Client: How does a binder hold on to a site where lysines and arginines crowd around exposed aromatic rings? The target is a MepB family protein from Maribacter.

Target sequence: MDFLKTQITFLKSIQLELSNIIRNKESAAYEACSFRIDNHKIISRKSKITPKKIGQFVAIWKRNKEQITTPHTQEDNFNYFMILCEKEEKTGLFIFPKEILIQKNIISTSKKEGKRGIRIYPSWDSPTSPLALKTQEWQLHYFTLLPAKTTEKKYYQKLFTHK

Starting 93-residue minibinder: DELEEIVNELESMLENGEDIKKMLEVVDKALEKAKKSGSKDFQLFKDLYGDVAHAYRYFAKNKDEDDDDKDDFQYLMKPLFPEARRRLRRRRR

In silico complex, binder last:
Amino acid sequence: MDFLKTQITFLKSIQLELSNIIRNKESAAYEACSFRIDNHKIISRKSKITPKKIGQFVAIWKRNKEQITTPHTQEDNFNYFMILCEKEEKTGLFIFPKEILIQKNIISTSKKEGKRGIRIYPSWDSPTSPLALKTQEWQLHYFTLLPAKTTEKKYYQKLFTHK
Amino acid sequence: DELEEIVNELESMLENGEDIKKMLEVVDKALEKAKKSGSKDFQLFKDLYGDVAHAYRYFAKNKDEDDDDKDDFQYLMKPLFPEARRRLRRRRR
Repeated sequence: MDFLKTQITFLKSIQLELSNIIRNKESAAYEACSFRIDNHKIISRKSKITPKKIGQFVAIWKRNKEQITTPHTQEDNFNYFMILCEKEEKTGLFIFPKEILIQKNIISTSKKEGKRGIRIYPSWDSPTSPLALKTQEWQLHYFTLLPAKTTEKKYYQKLFTHK
Repeated sequence: DELEEIVNELESMLENGEDIKKMLEVVDKALEKAKKSGSKDFQLFKDLYGDVAHAYRYFAKNKDEDDDDKDDFQYLMKPLFPEARRRLRRRRR
């Protein structure tokens, strides 16, 4: 199975490995899982191409104790969302630190409920609406087209091994 | 099987672009019937209702949002139907 193959290849290129892989079969359509990179906890998904609308979509919900879908929260134990995007021959990774997810209200805080799914805009998508362009602008700060450039490799190697 | 028929109906409604309020009414009616009949699948109907109701509250009410992902209801809902069927089959084993 090619599950996590792209993520593993990227991390190997920066001398890192995944550990503690936990799959979520309930969201298998988005390749839902979690894993660790060194001491960082990652929530991982793969987005879907949406034929009728520019961009891609990814469900990022979890199930609460009552087995009902809910957004992740700021109290959840994770450091990054990692979202794999593919279109034709292009492949890229969004790696969102928890802090931007709080700032953009993607995960729940005491003040506002987060989101169960989000639309994302890799560098190869060209949305036209003002809101989509604003969303793509901030999202692309966390996007790496694969294979990563040397500077991007150095950045992420330092990020994931930072003490 | 009544639960599987409801899931098939919801999936058809989603593919046909039906409004989620109508989908919620279908599940609500099925949940009430399951409660009155004492169905062993009552909890599964309740879980399905909860998932549809949360989607309705989030998307159909047109909340003030700063992003443009509010119209992506179908991509959020589609994975829930195979999961509901999977839970039904597990329960009946």

Consultant: It has to accommodate both charge and nonpolar surface. Every structure here is predicted, and every outcome is computed from those structures rather than measured.

Client: What does Y75N/R86L do to the starting design, our reference?

Consultant: Binder Tyr75, in helix 4, lies against target Thr50 and Phe57 and hydrogen-bonds to Tyr30 through backbone; binder Arg86 grazes target Lys25. The mutant underperforms in silico. Its placement is uncertain, so losing the aromatic ring is only a possible cause.

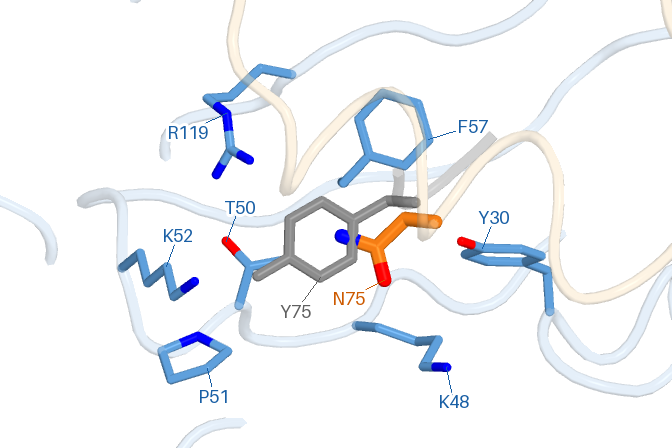
Y75N near target Tyr30, Thr50 and Phe57, with the old side chain gray, the new one orange and target residues blue. Here and below, any dashes link polar atoms that lie close in one sampled model; some don't hold up in repeat predictions, and the text doesn't count them.

Client: And D51E, in helix 3?

Consultant: Binder Asp51 forms a salt bridge with target Arg63 and hydrogen bonds with Thr69. The change is predicted to be harmless but brings no gain. The longer acid's contacts cannot be assigned reliably.

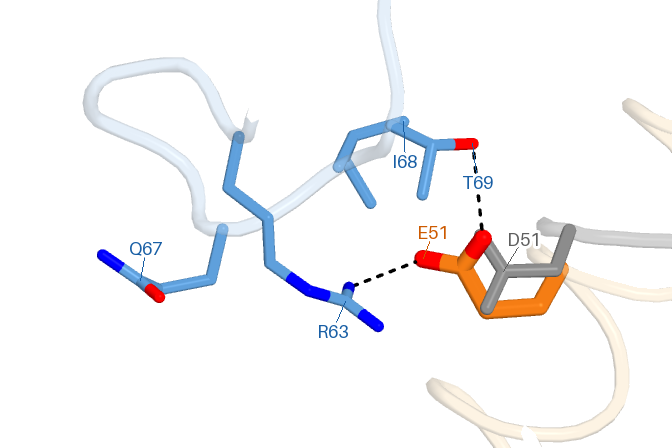
D51E beside target Arg63 and Thr69.

Client: What about two amides, D68Q/D72N?

Consultant: The binder's loop residue Asp68 makes a backbone hydrogen bond with target Lys53. Its Asp72, in helix 4, pairs with target Lys53 and Arg119 and touches Phe57. This mutant scores level with the reference, and no trustworthy pose explains why losing two charges matters so little.

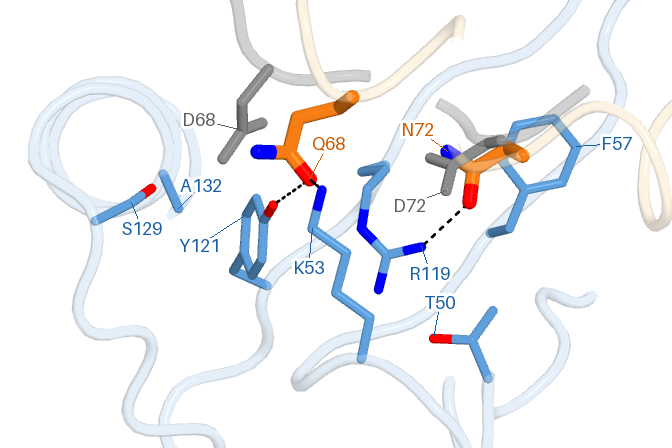
D68Q/D72N near target Lys53, Phe57 and Arg119.

Client: How does Y75L/E83L fare?

Consultant: Binder Tyr75 covers target Thr50 and Phe57, while binder Glu83, further along helix 4, sits against the like-charged target Glu26. The predicted effect is negative, and the pose is unresolved. Both mutants lacking Tyr75 fall behind, suggesting its ring matters, though each carries a second change.

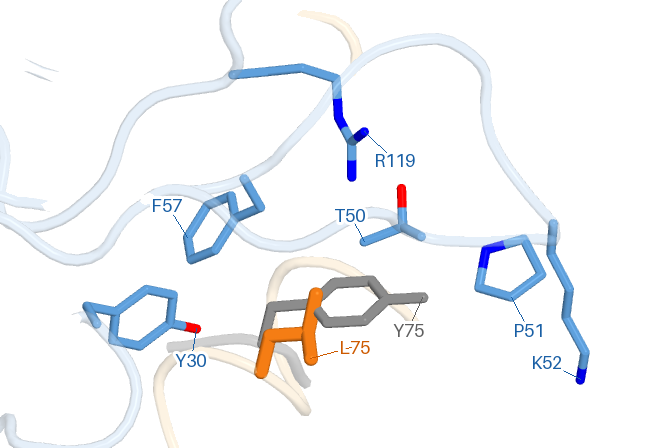
Y75L near target Tyr30, Thr50 and Phe57.

Client: R87Q?

Consultant: Binder Arg87, in helix 4, lies near another positive charge, target Arg63. The predicted effect is neutral. Glutamine makes no lasting contact, and binder Glu83 no longer crowds target Glu26, so these repulsions seem to cost little here.

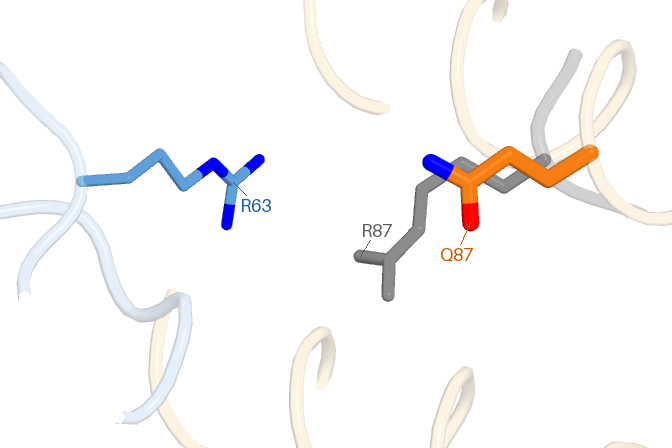
R87Q with target Arg63.

Client: Suppose the changes are L80T/R87Y.

Consultant: Binder Leu80 rests on target Trp61, and binder Arg87 again neighbors target Arg63. The mutant is predicted to bind worse. No dependable pose emerges; small, polar threonine may cover the tryptophan poorly, but the tyrosine could also contribute.

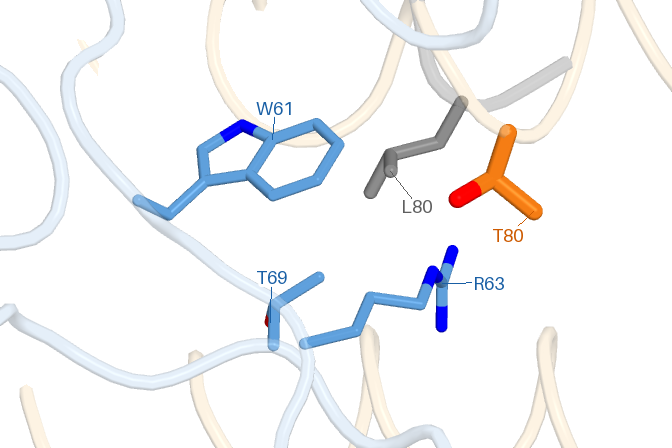
L80T near target Trp61, Arg63 and Thr69.

Client: What happens with K46Y/D47P, in helix 3?

Consultant: Binder Lys46 has no consistent partner, and binder Asp47 only brushes target Glu66. This mutant outperforms the reference by a wide margin in silico and replaces it. Tyr46 lies against target Glu66 and Ile68, Pro47 meets target Gln67, and binder Glu83 gains a salt bridge with target Arg63. The added packing probably helps, and proline may stiffen the local backbone, but the two changes share the credit.

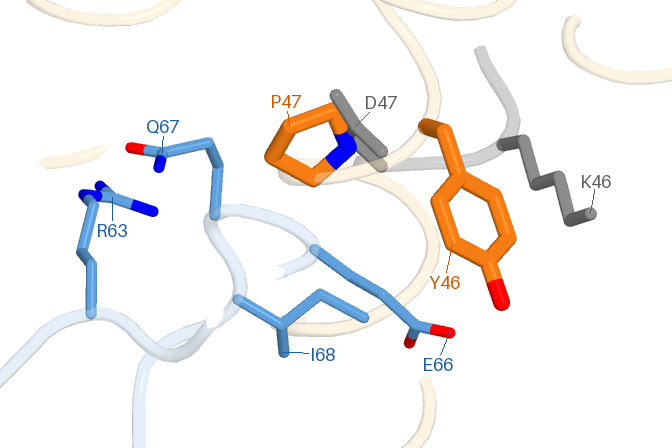
K46Y/D47P beside target Glu66, Gln67 and Ile68.

Client: From there, D72S/P79N?

Consultant: Binder Asp72 bridges target Lys53 and Arg119; binder Pro79, also in helix 4, contacts target Ala29 and Tyr30. The mutant scores far below the reference and cannot be placed with confidence. Lost charge pairing, lost packing or both could be responsible.

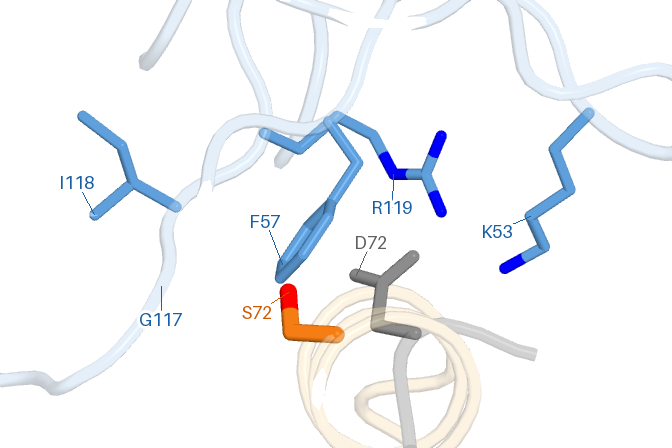
D72S near target Lys53, Phe57 and Arg119.

Client: And D51S/Y58H?

Consultant: Binder Asp51 engages target Arg63 and Thr69, while binder Tyr58, along the same helix, scarcely reaches target Lys115. The pair is predicted to be helpful and becomes the reference. Ser51 keeps the Thr69 hydrogen bonds without the salt bridge, and His58 hydrogen-bonds to target Glu113. Binder Glu83 also trades its contact with target Glu26 for a hydrogen bond to Ser27. Better polar matching is plausible, though neither change is isolated.

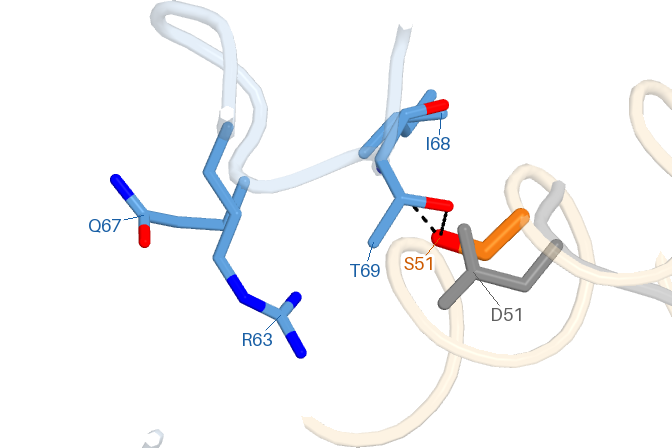
D51S beside target Arg63 and Thr69.

Client: Where does H54Y/D66E land?

Consultant: Binder His54, in helix 3, touches target Ile68, and the binder's loop residue Asp66 skims target Lys115 and Leu131. It lands below the reference in silico. Tyr54 keeps target Ile68 and adds Arg116, while Glu66 only grazes Leu131. These contacts do not explain the drop.

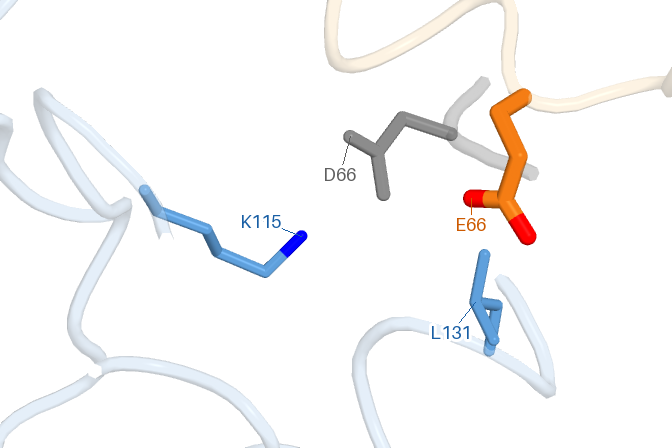
D66E near target Lys115 and Leu131.

Client: What about S51D/E83D?

Consultant: Binder Ser51 hydrogen-bonds to target Thr69; binder Glu83 hydrogen-bonds to target Ser27 and pairs with Arg63. Predicted binding is worse. Asp51 regains the Arg63 bridge, but Asp83 loses both partners and sits by target Glu26, and binder His58 lets go of target Glu113. The shorter acid at 83 may fail to reach Arg63, although either change could be at fault.

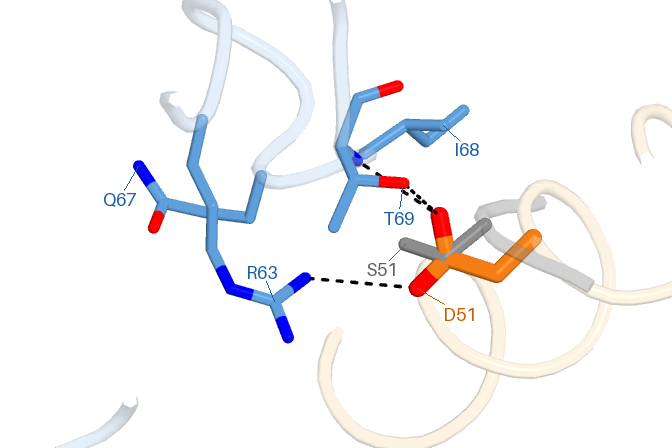
S51D beside target Arg63 and Thr69.

Client: And E83S alone?

Consultant: That replaces the binder glutamate that engages target Ser27 and Arg63, and it is predicted to be harmful. Ser83 hydrogen-bonds to target Glu26 instead, and binder Pro79 loses target Ala29. This single change suggests that glutamate's reach and charge are worth more than a new hydrogen bond.

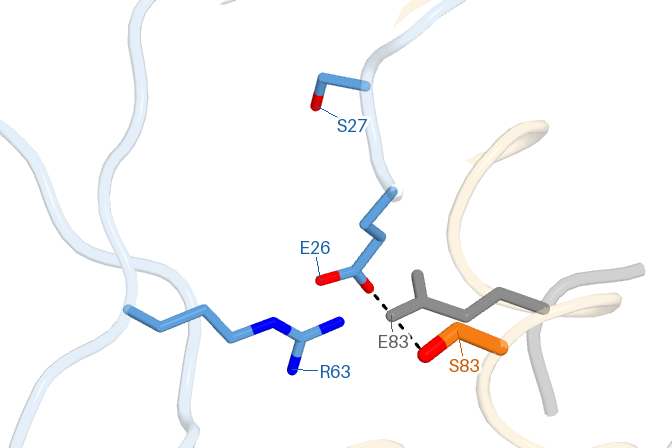
E83S among target Glu26, Ser27 and Arg63.

Client: What does D68L do in the loop?

Consultant: Binder Asp68 now lies against target Lys53, with a salt bridge and a backbone hydrogen bond. The mutant is predicted to bind better and takes over as the reference. Leu68 settles onto target Phe57, Gly117, Ile118 and Arg119. Binder Asp71 gains a salt bridge with target Lys52, and binder Leu76 and Pro79 engage target Tyr30. Burying nonpolar surface likely outweighs an exposed salt bridge, something the earlier polar glutamine would do less well.

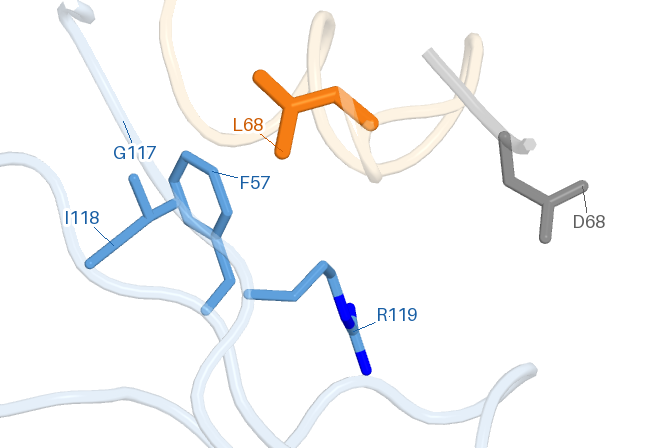
D68L, with the old binder overlaid on the new pose, near target Phe57, Gly117, Ile118 and Arg119.

Client: How about D72N/E83S?

Consultant: Binder Asp72 pairs with target Lys53 and Arg119, and binder Glu83 with target Arg63, despite lying near Glu26. The predicted effect is negative. Asn72 keeps its packing and hydrogen-bonds to Arg119, Ser83 merely touches Glu26, and those salt bridges disappear. E83S already scores lower alone, so the cost of Asn72 remains uncertain.

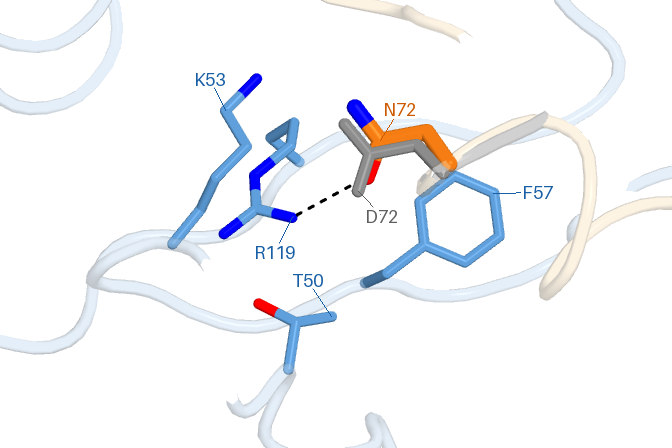
D72N near target Lys53, Phe57 and Arg119.

Client: And G50Y/R86Y?

Consultant: Binder Gly50, in helix 3, has only a glancing contact with target Ile68, as binder Arg86 does with target Glu26. The mutant underperforms in silico. Tyr50 leans on Ile68 and Tyr86 finds no stable partner, while binder Leu68 loses target Ile118 and binder Leu76 loses its hydrogen bond with target Tyr30. The added bulk may shift the binder slightly.

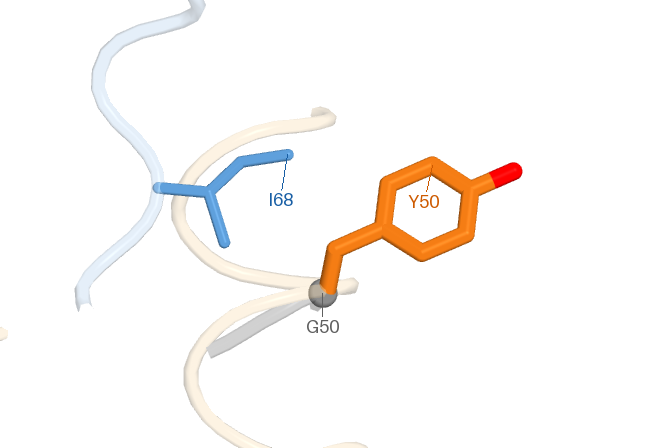
G50Y beside target Ile68.

Client: Which design comes out best overall?

Consultant: The one carrying K46Y/D47P/D51S/Y58H/D68L. It scores far above the start, with a confidently predicted interface.

Final sequence: DELEEIVNELESMLENGEDIKKMLEVVDKALEKAKKSGSKDFQLFYPLYGSVAHAYRHFAKNKDEDDLDKDDFQYLMKPLFPEARRRLRRRRR

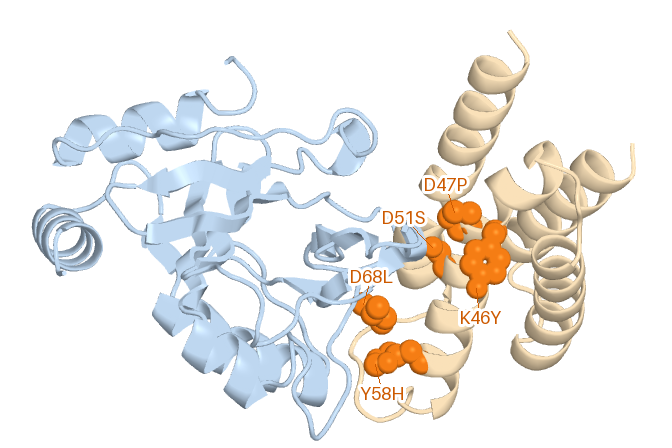
The final complex, with the target pale blue, the binder pale orange and side chains that differ from the start as orange spheres.

Client: So what does this target want from a binder?

Consultant: The predictions favor nonpolar packing bordered by matched polar groups. Binder Leu68, Tyr75 and Leu76 surround target Phe57, Pro79 covers target Tyr30, and Leu80 covers target Trp61. In helix 3, they favor Tyr46 with Pro47 against target residues 66 to 68, and Ser51 with His58 hydrogen-bonding to target Thr69 and Glu113. Among the binder's acids, a long one at 83 reaches target Arg63, and Asp72 pairs with target Lys53 and Arg119, though the evidence for needing it is mixed.

The predictions disfavor shortening Glu83. Judging only from paired changes, they also argue against smaller or more polar replacements at binder positions 75, 79 and 80, and against tyrosine at 50 or 54. Even at this basic site, they favor leucine over an acid at binder position 68, where a nonpolar patch is within reach.